# Designing a nanobody against amidotransferase subunit B

The target is a small, largely helical portion of subunit B of the bacterial aspartyl/glutamyl-tRNA(Asn/Gln) amidotransferase.

Target sequence: MGLRQISDNIEIERICDEVIAANPKQVADYRGGKEKAFNSLVGQVMKLTKGKANPQQVNEILKRKLSG

The binder is a nanobody, and residues are numbered sequentially along each chain rather than by an antibody scheme.

Starting design: QVQLVETGGGSVQAGDSLTLSCAASERISSFDFMGWYRQVPGKEREPVAALFISDGVTNYADSVEGRFTISRDNAKNTMYLRMSSLKPEDTAVYYCAALDVDTDDDGGFYWGQGTQVTVSS

Backbone model:
Amino acid sequence: MGLRQISDNIEIERICDEVIAANPKQVADYRGGKEKAFNSLVGQVMKLTKGKANPQQVNEILKRKLSG
Amino acid sequence: QVQLVETGGGSVQAGDSLTLSCAASERISSFDFMGWYRQVPGKEREPVAALFISDGVTNYADSVEGRFTISRDNAKNTMYLRMSSLKPEDTAVYYCAALDVDTDDDGGFYWGQGTQVTVSS
């Protein structure tokens, strides 16, 4: 298991957790079927990462955290 | 659906300059974010430059800061990457990306097809 992989995931996951916690309305909207609310959360993660996160990875992480 | 088309790639010598273009099928002013990424075979796609549309803020990867400049021309719906002082390590396929949070598409990200940049020593 590579330390590089764990470190990258931990930082992006932490930022995704912060965005989810800061946006309860968008989270509730997404879980209620409003797909555009997800895109807003993606945008906030990109802003906090200064555009340096991999967008496909951000999408995957947010979808995992918001499922359930 | 937003479409992005990269052009301007090619083979150059170390120290040369090259400008990439990314033409968008919709107004760039409607995007939240545009950026350039690059990928060497066998490695993950890595960020190169970012442009946040509403405030004009730009950010660059450390390896390209001071050498590359991201810009846009709203009238032509085109984003640019001006690459100067190119190095063999800049050899990669370069992709443009755009984020539109108001689209119906999941995730809101759109990608171009990529353009190859090859820098010979």
């Amino acid at each position: 298991m590579g330390l590089r992989q764990i470190s990258d995931n931990i930082e992006i996951e932490r930022i995704c957790d912060e965005v989810i916690a800061a946006n309860p309305k968008q989270v509730a909207d997404y879980r209620g079927g409003k797909e555009k609310a997800f895109n807003s959360l993606v945008g906030q993660v990109m802003k906090l990462t200064k555009g340096k996160a991999n967008p496909q990875q951000v999408n995957e992480i947010l979808k995992r955290k918001l499922s359930g | 659906q937003v479409q992005l088309v990269e052009t301007g790639g090619g083979s150059v010598q170390a120290g040369d300059s090259l400008t990439l273009s990314c033409a968008a099928s919709e107004r760039i002013s409607s995007f939240d974010f545009m950026g350039w990424y690059r990928q060497v075979p066998g490695k993950e796609r890595e960020p190169v430059a970012a442009l946040f549309i509403s405030d004009g803020v730009t950010n660059y990867a450390d390896s390209v800061e001071g050498r590359f400049t991201i810009s846009r021309d709203n009238a032509k719906n085109t984003m640019y990457l001006r690459m100067s002082s190119l190095k063999p390590e800049d050899t990669a396929v370069y992709y443009c990306a755009a984020l539109d949070v108001d689209t119906d598409d999941d995730g809101g990200f759109y990608w171009g097809q990529g353009t190859q940049v090859t820098v010979s020593s």

The site runs along the target's helical stretch from Lys36 to Lys47, through the loop from Lys50 to Asn54, and into the next helix at Pro55 and Lys63. At the start, the binder's CDR3 lies around target Asn39, while CDR2 faces target Met46 and the loop. All structures and outcomes here come from computational prediction, and real binding may differ.

1. The first variant changes binder Phe52 to Leu. This CDR2 ring rests against target Met46, Lys47, Lys50 and Gly51. The change is predicted to be very harmful, and the starting design stays. The variant cannot be placed reliably on the target, but a plausible explanation is that leucine, though hydrophobic, lacks the broad face needed to span these residues.

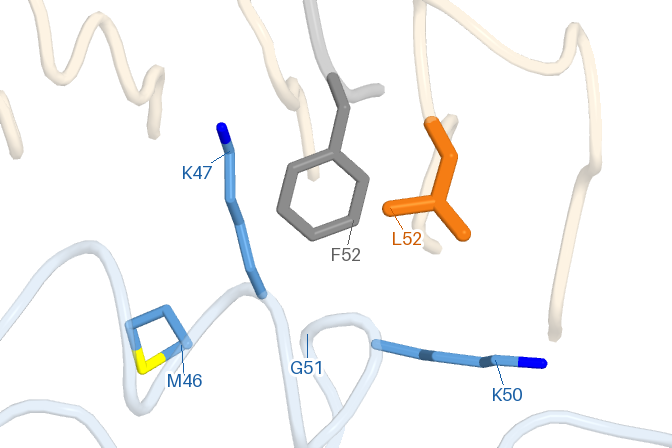
Binder Phe52 to Leu beside target Met46, Lys47, Lys50 and Gly51, with the old side chain gray, the new one orange and target residues blue. Throughout, dashed lines are the polar contacts of just the one model drawn; a bond that most other predictions lack is treated as absent in the text.

2. Two CDR3 residues change, Leu99 to Tyr and Gly108 to Ser. Leu99 grazes target Val42 and Gly43, and the Gly108 backbone hydrogen-bonds to target Asn39. The predicted effect is negative, so both are dropped. No dependable binding arrangement emerges. Each change adds bulk near the helix, and either could crowd it.

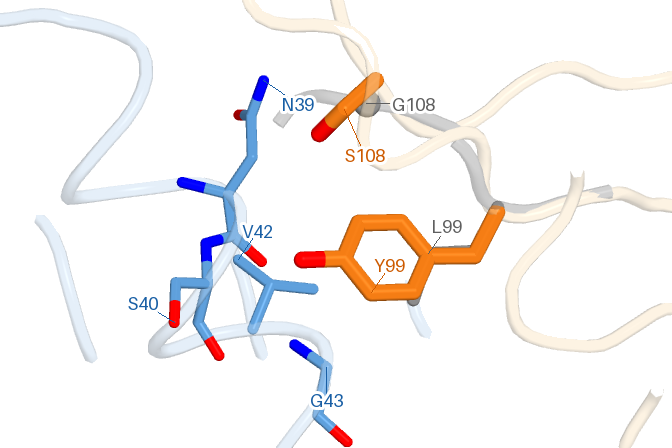
Binder Leu99 to Tyr and Gly108 to Ser, overlaid on the earlier design's pose, with target Asn39, Ser40, Val42 and Gly43.

3. This variant changes Asp106 to Glu and Phe109 to Trp in CDR3. Asp106 forms a salt bridge with target Lys63 but sits near the like charge of target Glu35, while Phe109 covers target Val42, Met46 and Pro55. The pair is predicted to improve binding and gives the best design so far. Glu106 keeps the bridge, lies against Lys63 and is no longer close to Glu35. Trp109 covers the same hydrophobic patch, and framework Glu44 gains a hydrogen bond to target Gln57. The longer acid, the larger ring or both may be responsible.

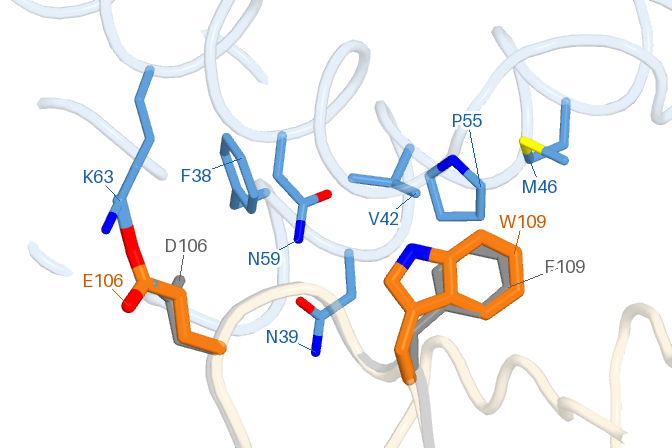
Binder Asp106 to Glu and Phe109 to Trp, with target Phe38, Asn39, Val42, Met46, Pro55 and Lys63 among the residues drawn.

4. Next come binder Asn59 to Leu and Glu106 to Arg. Asn59, in CDR2, touches target Lys50 and hydrogen-bonds to its backbone, while Glu106 pairs with target Lys63. The variant comes out far behind in the prediction and is discarded. Its position on the target is uncertain. Leucine has no side-chain hydrogen bond to offer, and arginine would bring a positive charge toward a lysine, so both are suspects.

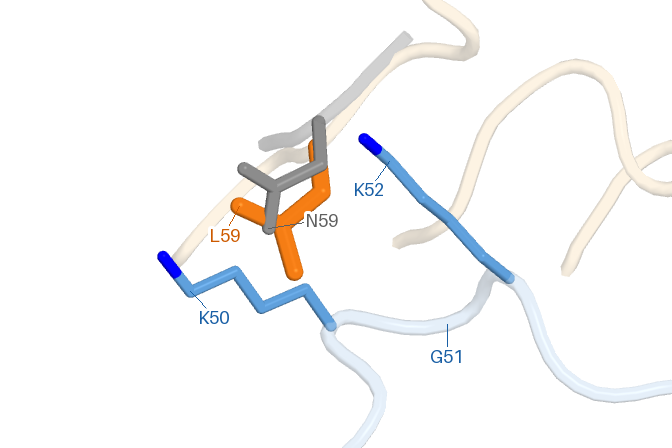
Binder Asn59 to Leu beside target Lys50, Gly51 and Lys52.

5. Here the changes are Ser54 to Glu in CDR2 and Thr103 to Ser in CDR3. Ser54 has no consistent contact with the target, and the Thr103 backbone hydrogen-bonds to target Asn39. The predicted effect is positive, making this the best design so far. Glu54 also stays clear, and Ser103 keeps the bond. Binder Val101 adds a backbone bond to Asn39, although Glu106 now lies near target Glu35. Losing threonine's branch may let the loop settle, but Glu54 could also contribute through long-range attraction to the target's lysines.

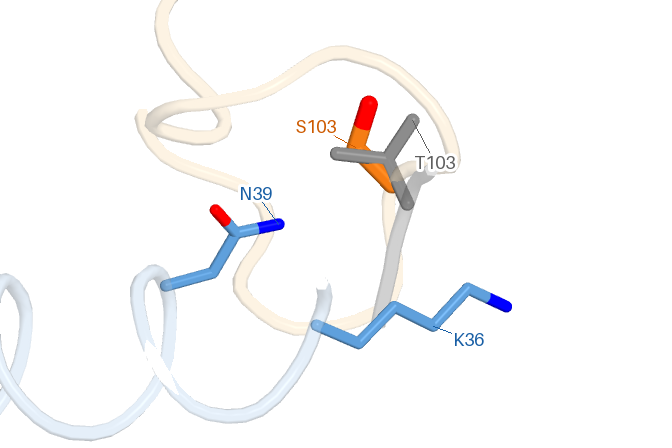
Binder Thr103 to Ser with target Lys36 and Asn39.

6. Binder Asn59 to Met is combined with Glu106 to Thr. Asn59 bonds to the backbone of target Lys50, and Glu106 bridges to target Lys63 while touching Phe38 and lying near Glu35. Together they are predicted to diminish binding sharply, and neither is kept. Met59 touches Lys50 without the hydrogen bond. Thr106 still meets Phe38 and hydrogen-bonds to Glu35, but the salt bridge is gone. The new bond apparently cannot make up for these losses.

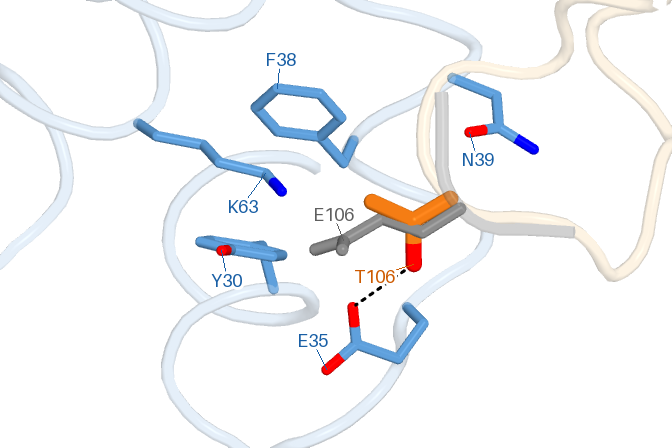
Binder Glu106 to Thr with target Tyr30, Glu35, Phe38, Asn39 and Lys63.

7. This variant changes Ala50 to Arg in CDR2 and Gly107 to Thr in CDR3. Ala50 sits against target Gly51, and the Gly107 backbone bonds to target Asn39. The predicted effect is strongly negative, and the best design so far stands. The model finds no convincing placement. Arginine may be too large and too positive for a spot beside a lysine-rich loop, and threonine may resist a backbone shape that glycine allows.

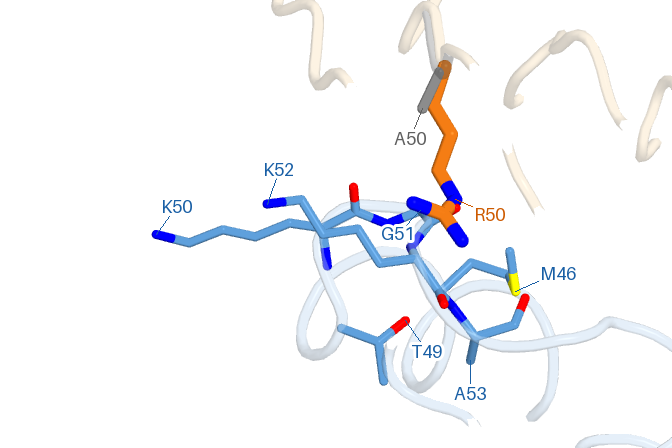
Binder Ala50 to Arg, superimposed on the earlier design's pose, beside target residues Met46 and Thr49 through Ala53.

8. Binder Asn59 to Asp is paired with Trp109 to Met. Asn59 bonds to the target Lys50 backbone, and Trp109 spans target Val42, Met46 and Pro55. The variant is predicted to impair binding severely and is set aside. Asp59 still touches Lys50, but its carboxylate cannot donate a hydrogen bond, and Met109 reaches only Pro55. Elsewhere, binder Tyr37 gains a bond to the target Gly51 backbone and binder Asp55 a salt bridge to target Lys47. Binder Ala50 and Phe52 leave Gly51, however, and binder Arg45 loses a backbone bond to target Asn54. The missing donor and the poorly covered patch could both matter.

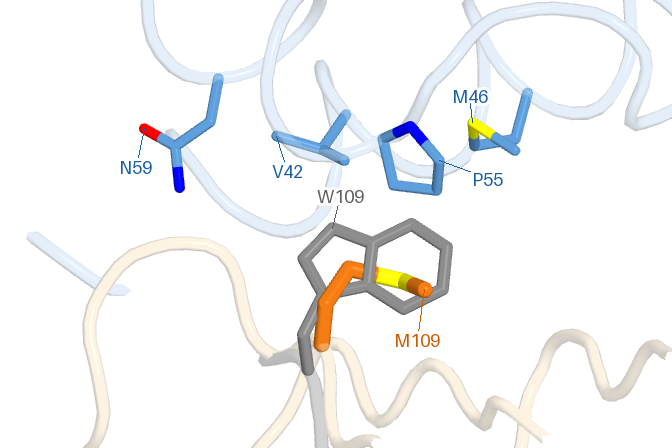
Binder Trp109 to Met with target Val42, Met46, Pro55 and Asn59.

9. In CDR3, the changes are Asp105 to His and Gly108 to Pro. Both old residues bond to target Asn39 through their backbones. This variant comes out behind in the prediction and is not retained. His105 makes no lasting contact, and Pro108 touches target Asn39 and Val42 without a hydrogen bond. Binder Gly107 also loses its bond to Asn39, and Glu106 parts from target Lys63 and Glu35. Proline, rigid and lacking a backbone NH, probably distorts the loop, though histidine may share the blame.

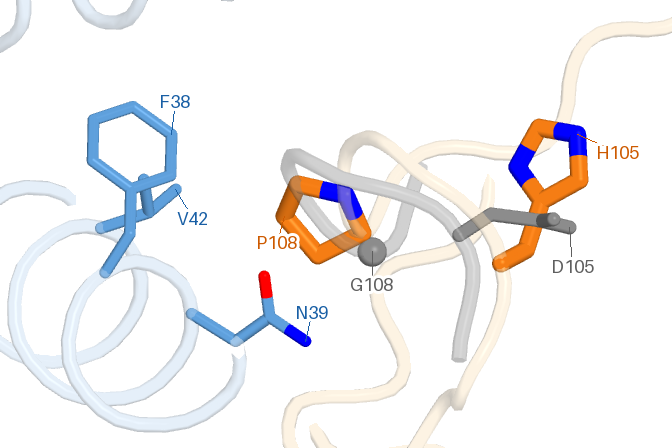
Binder Asp105 to His and Gly108 to Pro with target Phe38, Asn39 and Val42.

10. The sole change is binder Phe52 to Trp, at the ring lying across target Met46, Lys47, Lys50 and Gly51. It is predicted to be harmful, so Phe52 stays. Trp52 meets only Met46 and Lys47. Binder Phe33 loses target Met46, binder Ala50 loses Gly51, and binder Asn59 loses its bond to Lys50. The larger ring seems to push its neighbors off the target.

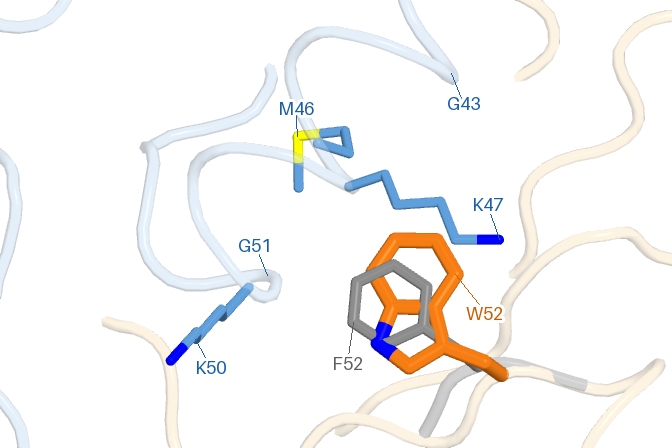
Binder Phe52 to Trp with target Gly43, Met46, Lys47, Lys50 and Gly51.

11. Binder Phe52 to Tyr comes with Gly107 to Ala. Phe52 covers target Met46, Lys47, Lys50 and Gly51, and Gly107 makes a backbone bond to target Asn39. The variant falls far behind in the prediction and is dropped. With no reliable complex to inspect, the cause is unresolved. The additions are only a hydroxyl and a methyl, which suggests that at least one of these positions has little tolerance.

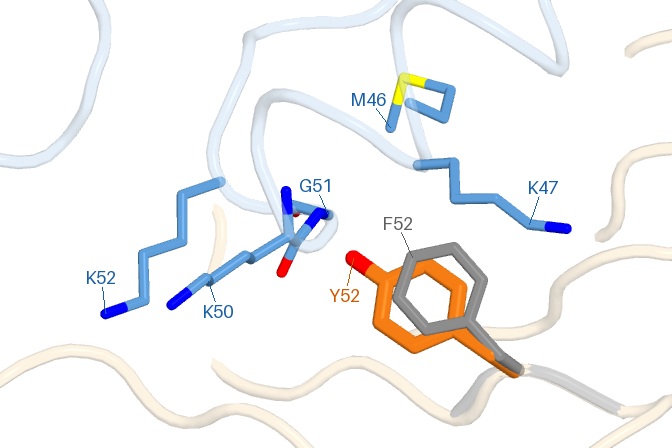
Binder Phe52 to Tyr, laid over the earlier design's pose, with target Met46, Lys47, Lys50, Gly51 and Lys52.

12. Both changes are in CDR2, Phe52 to Leu and Asn59 to Tyr. The old residues share target Lys50, with Phe52 also touching target Met46, Lys47 and Gly51, and Asn59 supplying a hydrogen bond. The pair is predicted to be very harmful and is rejected. Leu52 reaches only Lys47, Tyr59 touches Lys50 without bonding, and binder Ala50 loses Gly51. Leucine alone fared badly in the first variant, so tyrosine's share is unclear.

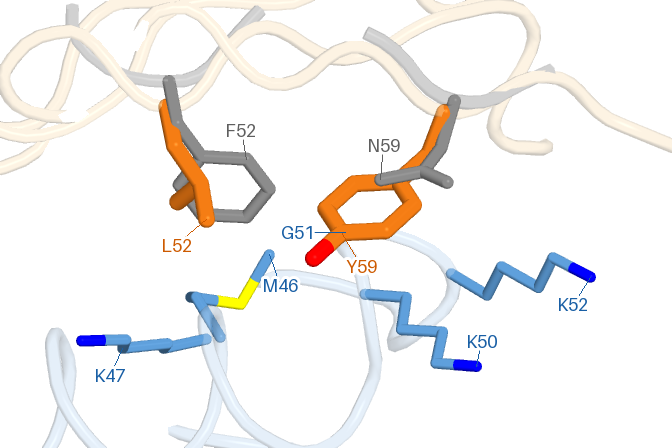
Binder Phe52 to Leu and Asn59 to Tyr with target Met46, Lys47, Lys50, Gly51 and Lys52.

13. This variant changes Asp104 to Glu, at a CDR3 position that forms a salt bridge with target Lys36. The change is predicted to be harmless but brings no clear gain, so Asp104 remains. Glu104 makes the same bridge, presumably because the flexible lysine can meet an acid of either length.

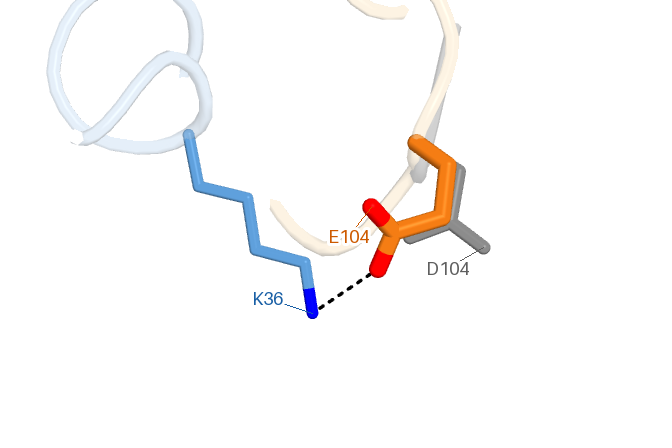
Binder Asp104 to Glu with target Lys36.

14. Next is binder Asp105 to Val. Asp105 engages target Asn39 through a backbone hydrogen bond. The change is predicted to boost binding and yields the best design so far. Val105 keeps that bond, and binder Glu106 is no longer close to target Glu35. Valine adds no contact of its own, so the benefit is probably indirect. Removing a charge from a very acidic loop may ease repulsion and help it hold its shape.

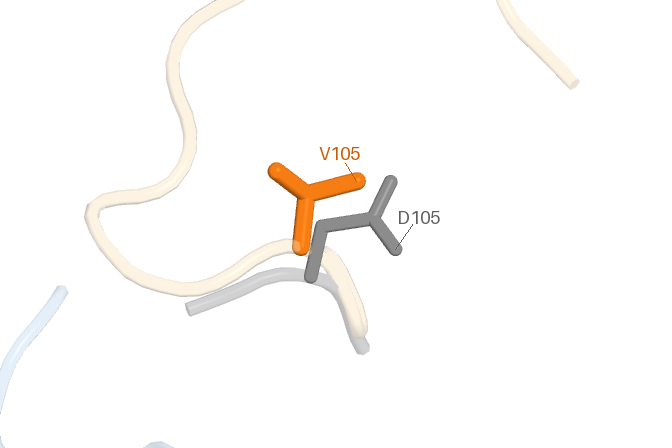
Binder Asp105 to Val, with no target residue near enough to be drawn.

15. Binder Phe52 to Val is combined with Glu106 to Asp. Phe52 now touches target Met46, Lys47 and Lys50, while Glu106 touches target Phe38 and bridges to Lys63. The predicted effect is strongly negative, and neither change survives. Val52 makes no persistent contact, although binder Asn59 picks up target Lys52. Asp106 keeps the bridge but loses Phe38 and sits near target Glu35. The missing ring is a likely cause, and the shorter acid may add to the cost.

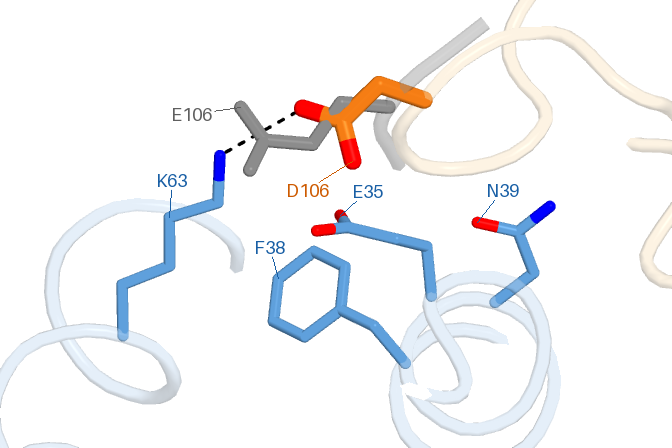
Binder Glu106 to Asp with target Glu35, Phe38, Asn39 and Lys63.

16. In CDR1, the change is Ser29 to Gly, at a residue with no regular target contact. The predicted effect is neutral, and Ser29 is retained. Gly29 is equally uninvolved, consistent with a position outside the interface.

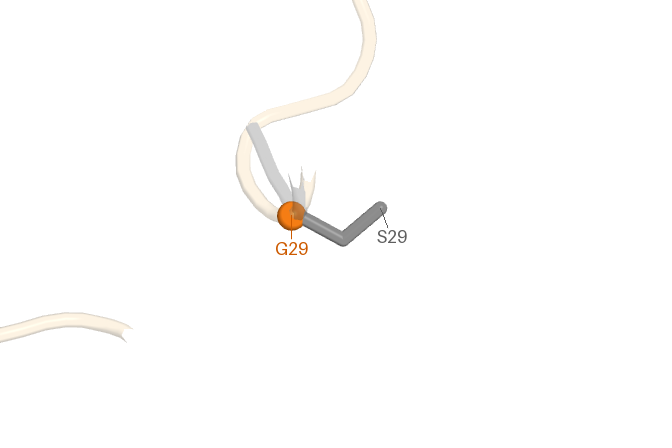
Binder Ser29 to Gly, with no target residue within drawing range.

17. This variant changes binder Ser103 to Thr and Val105 to Glu. Both old residues make backbone bonds to target Asn39. The pair is predicted to impair binding and is not adopted. Both bonds persist, but binder Val101 loses the one it gained when Ser103 arrived. Threonine's branch may disturb the loop, and the restored negative charge at 105 may also hurt.

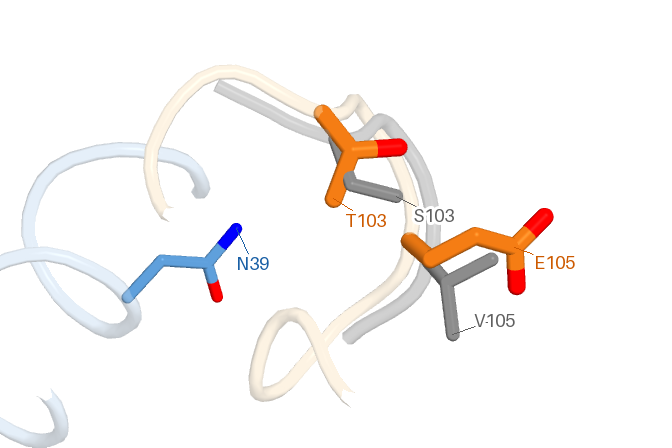
Binder Ser103 to Thr and Val105 to Glu with target Asn39.

The best design overall is variant 14, which carries Ser54 to Glu, Thr103 to Ser, Asp105 to Val, Asp106 to Glu and Phe109 to Trp. It comes out far ahead of the start in the prediction, with moderate confidence in the modelled interface.

Final design: QVQLVETGGGSVQAGDSLTLSCAASERISSFDFMGWYRQVPGKEREPVAALFIEDGVTNYADSVEGRFTISRDNAKNTMYLRMSSLKPEDTAVYYCAALDVDSDVEGGWYWGQGTQVTVSS

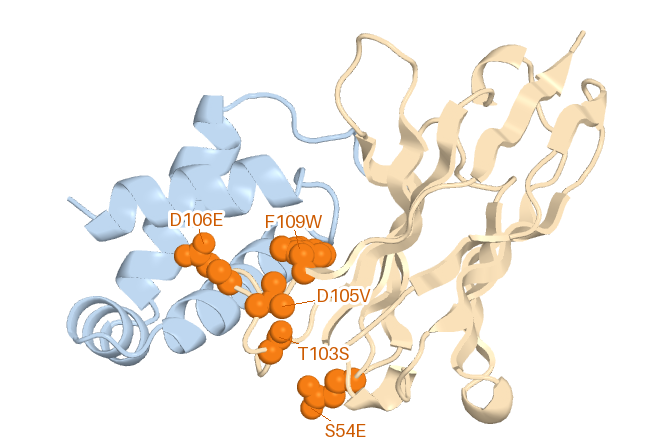
The final complex, with the target pale blue, the binder pale orange and side chains that differ from the start as orange spheres.

For this target, the predictions favor a CDR3 whose backbone surrounds target Asn39, bonding through binder positions 101, 103, 105, 107 and 108. That appears to suit Ser103, an uncharged Val105 and glycines at 107 and 108, although those glycines were only replaced alongside other changes. Acids belong where they meet target lysines: Asp or Glu at binder 104 for Lys36, and Glu at 106 for Lys63, preferably clear of target Glu35.

The hydrophobic patch of target Val42, Met46 and Pro55 favors a broad aromatic at binder 109, with Trp in the best design. Binder 52 favors Phe specifically, since both Leu and Trp do worse as single changes. Asn looks safest at binder 59, where it can bond to the target Lys50 backbone, though it too was never changed alone. The predictions argue against altering the ring at 52, adding bulk at binder 50, 99, 107 or 108, and placing positive charges beside the target's lysines.